Reshaping a nanobody against a Haloarcula protein

The target is a halobacterial output domain-containing protein from Haloarcula, possibly just one domain of it: MHIHSDESDEVDAERRYNRVLSAIYQQTSPMQRPGVTLETVCLTLVAHGSFERTGVKASLQAALDNDDAIAYKDEDGQLRFALLTDDSVDRLVAEYPEVADHDTIREYREDP

The starting binder is a nanobody: EVQLVESGGGLVQAGGSLRLSCVASGIIIDGRLMAWYRQPPGNERDWVATITKGYTFYADSVKGRFTVSRDNAKNTLYLQMNSLEPEDTATYYCWDFLHEIWGQGTLVTVSS

Predicted starting complex, target first:
């Protein structure tokens, strides 16, 4: 069904933000490295969804700004985005010990 | 419109130091995911360093010699390069994740 809407761009951005966080959660395997690449998020939300790549990137940057996620480089040199949760942080620090020095990780672990 | 302008490149003897600047306009760089890349003559662009909120990652080839920082008051990203080697000869670019914007580059030539 096609819906005509005068909804503000802010409502659409909030929906996209939540969908980006959900995509990171759903695409992160509990048995693999935490976080996902931009391309994985875009496959779900842009290629198979209705969002624009630039909007998805804006939501990822906002997630970093809000401390809902962190970014890191994996061993293959790819940029990954992981949610800032107890499980994700524990797995990330176990796999990539140098990330424990990340200010956001230290603050998260000190102020639960 | 977002723009990035690199400067500070030049000719330097091996063992010397240079500080590159990347002045941003159209965005506020505080907390932004940004990177430095370099392109040696006749070669592909190589990753040098990535700065995120609270942490900076470096390529193995520059660790201990290069430092990324930012001056939020001047909206400027820096690359301090010490103990320069001829292999560091390249055009250096800064990069912005959100808009996928590159600067025009600044040439660094390290003579033996």
């Amino acid at each position: 069904m096609h819906i005509h809407s005068d909804e503000s761009d802010e409502v659409d951005a909030e929906r996209r933000y939540n969908r980006v966080l959900s995509a990171i959660y759903q695409q992160t395997s509990p048995m693999q490295r935490p976080g996902v690449t931009l391309e994985t998020v875009c496959l779900t939300l842009v290629a198979h969804g209705s969002f624009e790549r630039t909007g998805v990137k804006a939501s990822l940057q906002a997630a970093l700004d809000n401390d809902d996620a962190i970014a890191y480089k994996d061993e293959d040199g790819q940029l990954r985005f992981a949610l800032l949760t107890d499980d994700s942080v524990d797995r990330l620090v176990a796999e990539y010990p140098e990330v424990a020095d990340h200010d956001t990780i230290r603050e998260y672990r000190e102020d639960p | 419109e977002v723009q990035l302008v690199e400067s500070g490149g030049g000719l330097v003897q091996a063992g010397g130091s240079l500080r590159l600047s990347c002045v941003a306009s159209g965005i506020i760089i505080d907390g932004r995911l940004m990177a430095w890349y370099r392109q040696p003559p006749g070669n592909e662009r190589d990753w040098v360093a990535t700065i995120t909120k609270g942490y900076t990652f470096y390529a193995d080839s520059v660790k201990g010699r290069f430092t990324v920082s930012r001056d939020n008051a001047k909206n400027t990203l820096y690359l301090q390069m010490n103990s320069l080697e001829p292999e560091d000869t390249a055009t250096y670019y800064c990069w912005d994740f959100l808009h996928e914007i590159w600067g025009q580059g600044t040439l660094v030539t390290v003579s033996s």

Numbering is sequential along each chain, with no antibody scheme. The site is largely helical. The binder's CDR3 loop meets a hydrophobic patch of target Leu60, Leu79 and Phe81 beside Lys57, while CDR1 hydrogen-bonds to target Gln61. CDR2 reaches target Asp65 and Asp67, the strand carrying Tyr72 and Lys73, and the region around His102. All structures and outcomes here are computed, and none has been checked by experiment.

1. Binder Thr52 grazes target Ala71 and His102, and binder Phe97 rests on the hydrophobic patch. What does Thr52Pro/Phe97Tyr do? Predicted affinity decreases sharply, and no reliable pose emerges. Proline may distort CDR2, or the new hydroxyl may be costly to bury.

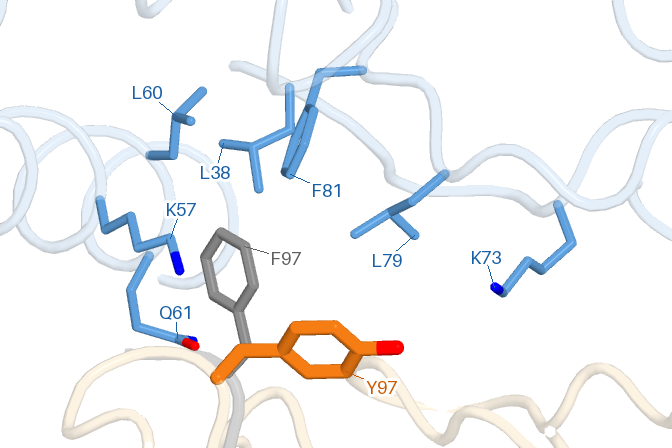
Phe97Tyr near target Leu60, Leu79 and Phe81, with the old side chain gray, the new one orange and target residues blue. Only one of the repeated predictions is pictured each time, with dashes for its possible hydrogen bonds; the text counts only contacts that most of the models share.

2. What if the same two positions take branched hydrophobic side chains, Thr52Val/Phe97Ile? This mutant is a far poorer predicted binder than the start and cannot be placed with confidence. Isoleucine may cover the patch less well than a flat ring, though valine could also be responsible.

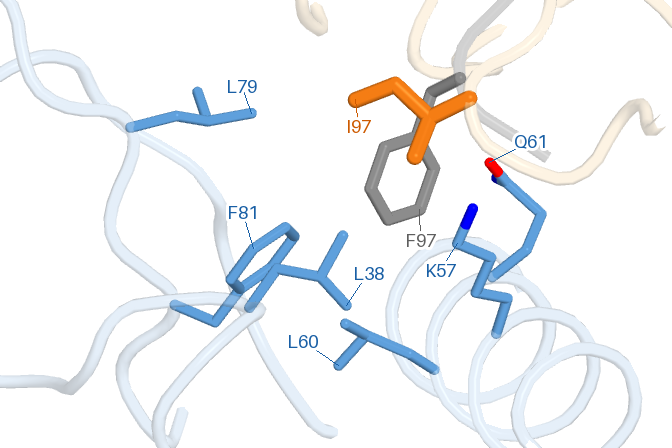
Phe97Ile beside target Leu60, Leu79 and Phe81.

3. Binder Gly54 shares a backbone hydrogen bond with target Asp103, and binder Tyr55 leans on target His102. How does Gly54His/Tyr55Asn fare? It is expected to enhance affinity and becomes the running best. His54 hydrogen-bonds to the backbone of target Asp65. Asn55 still touches target His102 and adds bonds to the Asp103 and Thr104 backbone and the Thr104 side chain. These plausibly outweigh binder Lys53 losing its salt bridge to target Asp67.

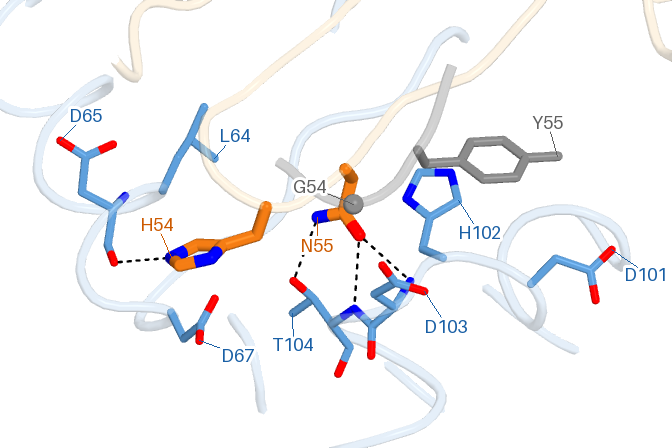
Gly54His/Tyr55Asn among target Asp65, His102, Asp103 and Thr104.

4. Binder Arg32 brushes target Gln61, while binder Phe57 spans target Ala71, Tyr72, Lys73 and His102. Where does Arg32Pro/Phe57Asn land? It comes out behind the running best in the prediction. Pro32 still brushes Gln61, but Asn57 retains only His102, suggesting that lost strand contact is the cost.

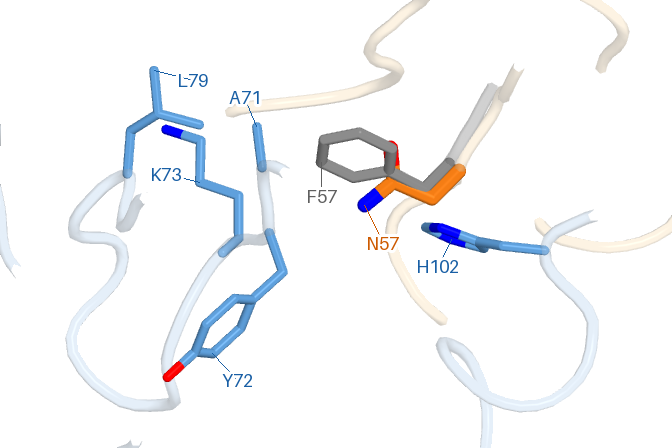
Phe57Asn beside target Tyr72, Lys73 and His102.

5. Binder Leu98 touches target Lys57 and Ala58. What follows from replacing it along with the ring on the strand, in Phe57Lys/Leu98Val? The pair is computed to be unfavorable. The new lysine forms a salt bridge with target Glu98, but covers less of the strand, and Val98 lacks leucine's backbone bond to target Lys57. The added charge pair apparently cannot compensate.

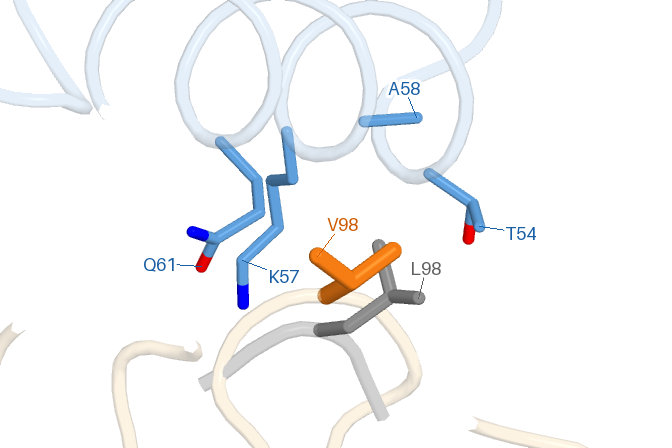
Leu98Val near target Lys57, Ala58 and Gln61.

6. Binder His99 only skims target Lys57. How about Phe57Leu/His99Tyr, which keeps a hydrophobic group facing the strand? Predicted affinity decreases. Leu57 holds target Tyr72 and His102 but loses Ala71 and Lys73, and Tyr99 scarcely reaches target Thr54. Lost hydrogen bonds to target Gln61 and Lys73 may contribute.

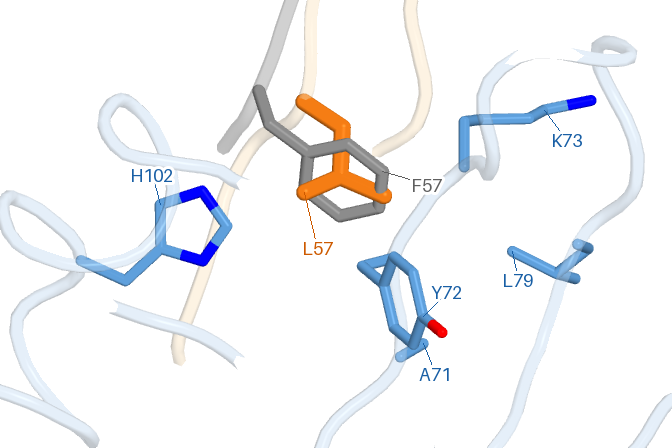
Phe57Leu facing target Ala71, Tyr72, Lys73 and His102.

7. Binder Lys53 lies against target Asp65, and binder Asn55 bonds to target Asp103 and Thr104. What happens when both change alongside positions 32 and 57, in Arg32Glu/Lys53Arg/Asn55Tyr/Phe57Tyr? The mutant falls far behind in the prediction. The new arginine pairs with target Asp65, but Tyr55 trades asparagine's bonds for one to the target Ala71 backbone. That trade is one plausible cause among four replacements.

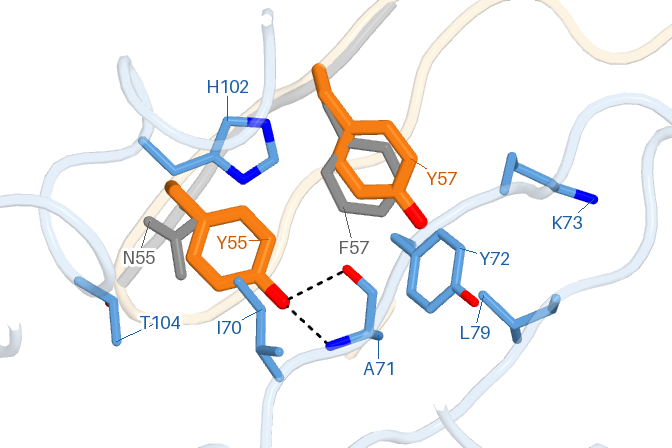
Asn55Tyr/Phe57Tyr with target Ile70, Ala71, Lys73 and His102.

8. Suppose the light touch on target Gln61 and the ring on the strand change through Arg32Gln/Phe57Met: what then? Predicted affinity is about unchanged, and the running best stays. Gln32 settles against target Gln61, and Met57 covers target Ala71, Tyr72 and His102, so an aromatic ring seems dispensable here.

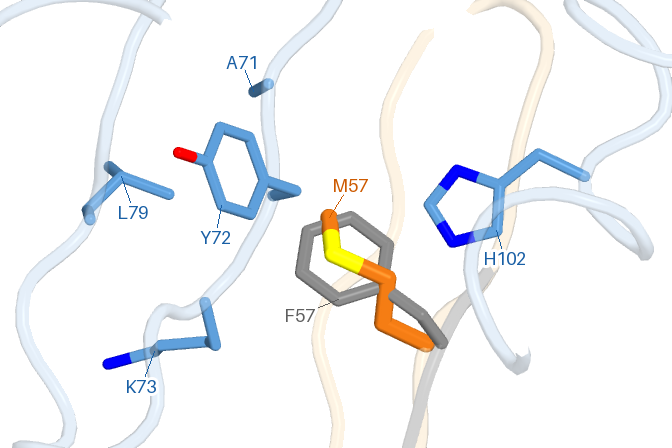
Phe57Met alongside target Ala71, Tyr72 and His102.

9. What of Arg32Lys/Asn55His, which keeps a positive charge near target Gln61 and a polar group where asparagine meets target Thr104? It is expected to reduce affinity. Lys32 contacts Gln61, and His55 bonds to target Asp101 instead of Asp103 and Thor104. Polarity alone probably cannot substitute for asparagine's geometry.

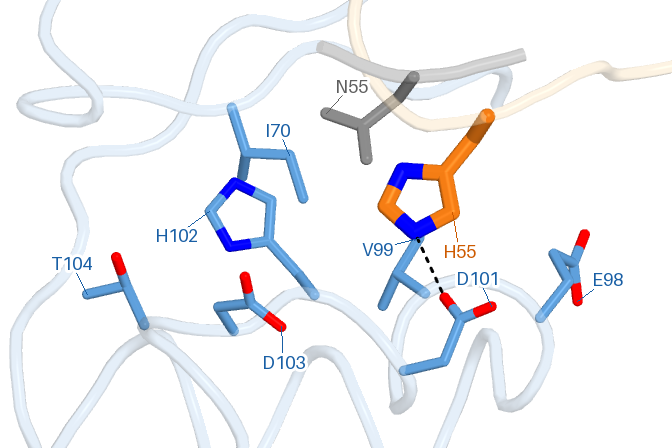
Asn55His among target Asp101, His102, Asp103 and Thr104.

10. Binder Gly31 bonds through its backbone to target Gln61. How does Gly31Ser/Asn55Tyr compare? It is computed to be strongly unfavorable. Ser31 preserves that bond, whereas Tyr55 again abandons target Asp103 and Thor104 for Ala71. The contacts point to position 55, although serine is not tested alone.

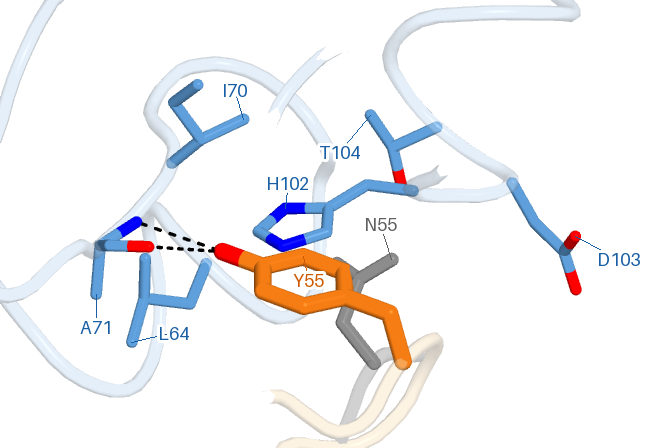
Asn55Tyr near target Ala71, His102 and Thor104.

11. Binder Phe97 occupies the hydrophobic patch, with its neighbor Leu98 against target Lys57 and Ala58. What does Phe97Tyr/Leu98Glu bring? Predicted affinity decreases steeply, with no dependable pose to explain why. Both mutants carrying Tyr97 behave this way, which suggests, without isolating it, that a hydroxyl suits the patch poorly.

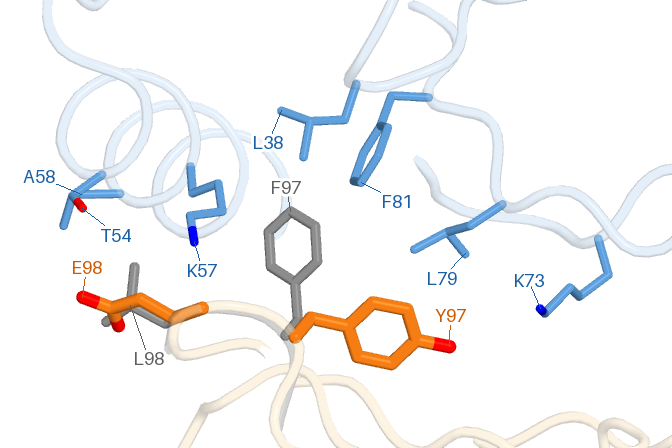
Phe97Tyr/Leu98Glu laid onto the earlier design's pose, with target Lys57, Ala58, Leu79 and Phe81.

12. Binder Asp30 has no lasting contact, while His54, Asn55 and Phe57 engage target Asp65, Thr104 and the strand, respectively. Where does Asp30Ser/His54Ser/Asn55Ser/Phe57Asn leave us? With a much poorer predicted binder. Asn57 bonds to the target Lys73 backbone, but Ser54 and Ser55 lose their predecessors' hydrogen bonds, perhaps because serine is too short.

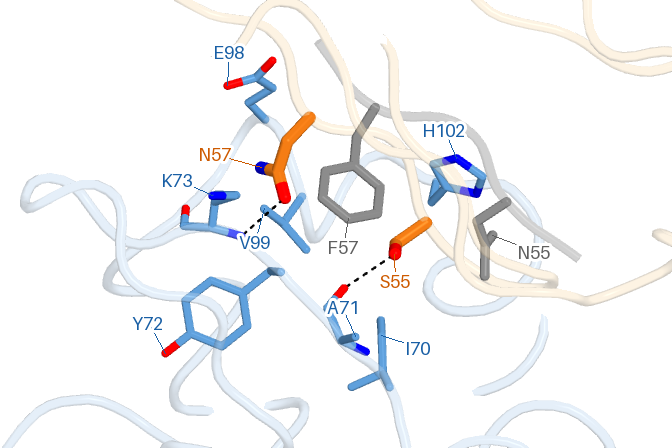
Asn55Ser/Phe57Asn beside target Tyr72, Lys73 and His102.

13. What happens with Phe97Trp/His99Asp, which enlarges the ring on the patch and replaces the histidine skimming target Lys57? Predicted affinity increases, giving a new running best. Trp97 covers target Leu60, Leu79 and Phe81 and makes a backbone bond to Lys57, while Asp99 has no stable partner. Binder Lys53 also regains its salt bridge to target Asp67, so the gain may have several sources.

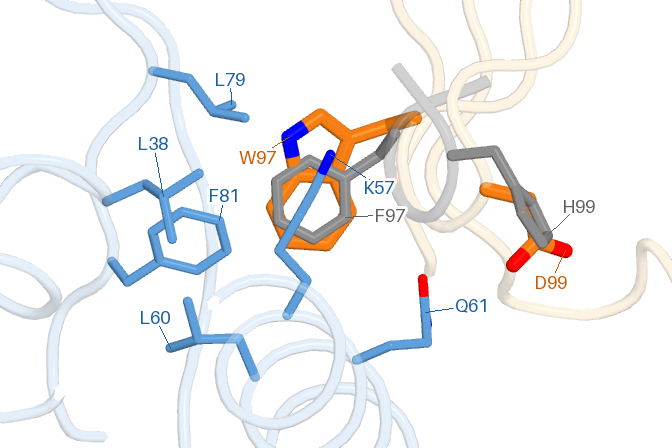
Phe97Trp/His99Asp with target Lys57, Leu60, Leu79 and Phe81.

14. Binder Phe57 now touches target Tyr72, Lys73, Glu98 and Val99, and binder Arg32 still grazes target Gln61. How does Arg32Ile/Phe57Arg do? It is expected to reduce affinity greatly, and no trustworthy pose results. A positive charge near target Lys73 may be unwelcome, as the earlier lysine also suggests.

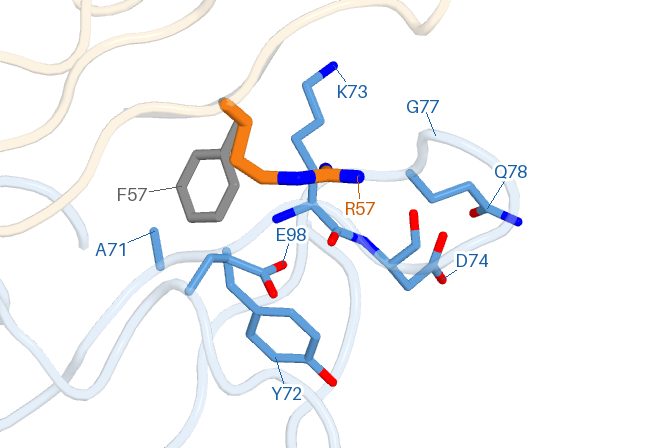
Phe57Arg laid onto the earlier design's pose, near target Tyr72, Lys73 and Glu98.

15. Binder Thr50 hardly reaches target Lys73, which binder Phe57 also contacts. What comes of Thr50Trp/Phe57Ile? The mutant comes out far behind in the prediction. Trp50 meets target Lys73 and Leu79, but Ile57 touches only target His102, and binder His54 loses packing. The added bulk may displace CDR2.

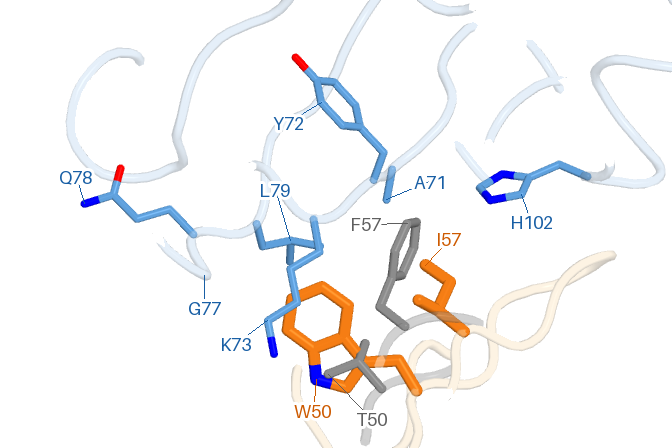
Thr50Trp/Phe57Ile around target Lys73, Leu79 and His102.

16. Binder Ile28 and Thr56 lack steady contacts, Phe57 lies on the strand, and Glu100 forms salt bridges with target Arg53 and Lys57. What does Ile28Asp/Thr56Gln/Phe57Glu/Glu100Asp do? It is computed to be favorable and becomes the running best. Glu57 lies against target Tyr72 and His102 and bonds to the Lys73 backbone, and binder Tyr37 regains a bond to that lysine. These may offset the salt bridges that Asp100 gives up. Asp28 and Gln56 make little or no contact, and no replacement can take sole credit.

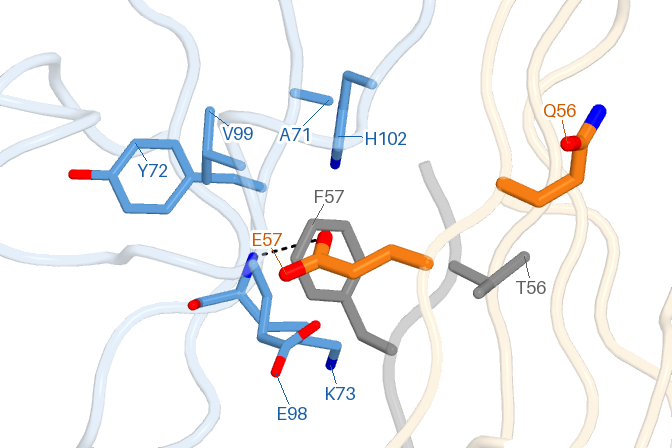
Thr56Gln/Phe57Glu beside target Tyr72, Lys73 and His102.

17. Binder Gln56 brushes target His102, and binder Trp97 covers the patch. What if Gln56Thr/Trp97Phe restores the originals? The prediction is essentially level, and the running best is retained. Phe97 loses target Gln61 and Leu79 but keeps Lys57, Leu60 and Phe81, so either ring appears adequate.

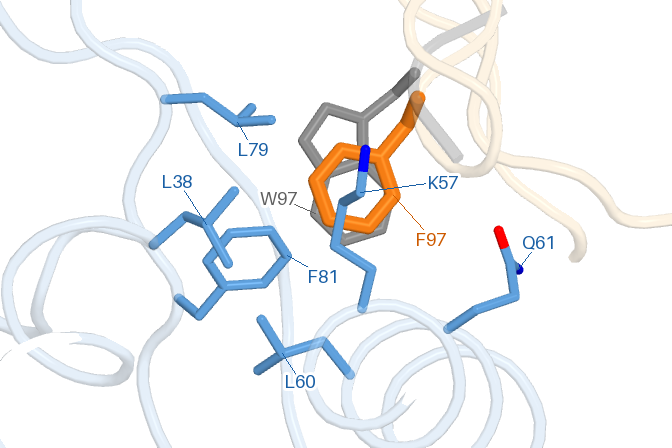
Trp97Phe against target Leu60, Gln61, Leu79 and Phe81.

18. Binder Thr52 lightly touches target Leu64, and binder Lys53 rests on target Asp65. How does Thr52Phe/Lys53His fare? Predicted affinity decreases markedly. Phe52 reaches target Leu64, Ile70 and Ala71, and His53 stays on Asp65, but binder His54 and Leu98 lose hydrogen bonds. The ring may gain its contacts by shifting the rest of the interface.

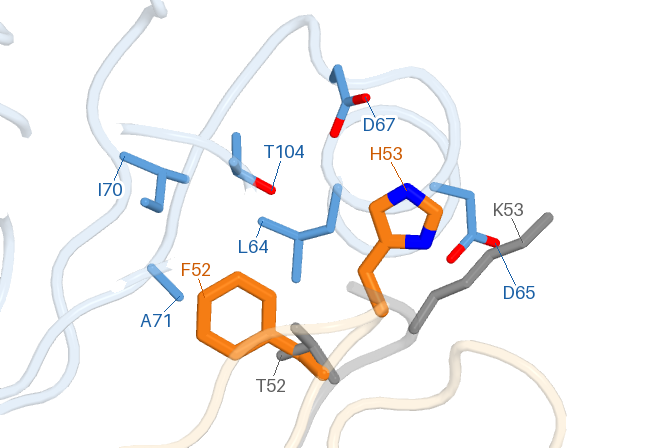
Thr52Phe/Lys53His near target Leu64, Asp65, Ile70 and Ala71.

The overall best is mutant 16, a far better predicted binder than the start, with a confidently modelled interface. It carries Ile28Asp/Gly54His/Tyr55Asn/Thr56Gln/Phe57Glu/Phe97Trp/His99Asp/Glu100Asp: EVQLVESGGGLVQAGGSLRLSCVASGIDIDGRLMAWYRQPPGNERDWVATITKHNQEYADSVKGRFTVSRDNAKNTLYLQMNSLEPEDTATYYCWDWLDDIWGQGTLVTVSS

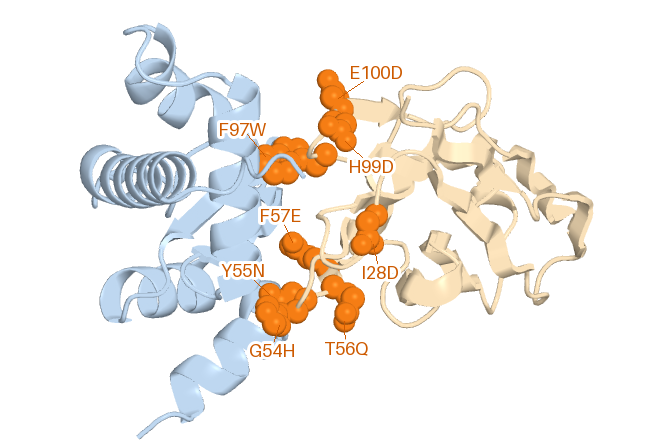
The final complex, with the target pale blue, the binder pale orange and side chains that differ from the start as orange spheres.

What, then, does this target want? The predictions favor phenylalanine or tryptophan at binder position 97, on target Leu60, Leu79 and Phe81. In CDR2 they favor well-placed hydrogen bonds, from His54 to target Asp65 and from Asn55 to target Asp103 and Thor104. Binder position 57 accommodates phenylalanine, methionine or glutamate along target Tyr72 and His102. Around these, the backbones of binder Gly31 and Leu33 hold target Gln61, binder Leu98 holds target Lys57, and framework Tyr37 and Trp47 meet target Lys73.

Because replacements always come in groups, the cautions are tentative. The predictions disfavor designs with tyrosine or isoleucine at binder position 97, a positive charge at 57, tryptophan at 50, or proline, valine or phenylalanine at 52, as well as those that give up Asn55. A new salt bridge or extra packing is often not enough when existing hydrogen bonds are lost.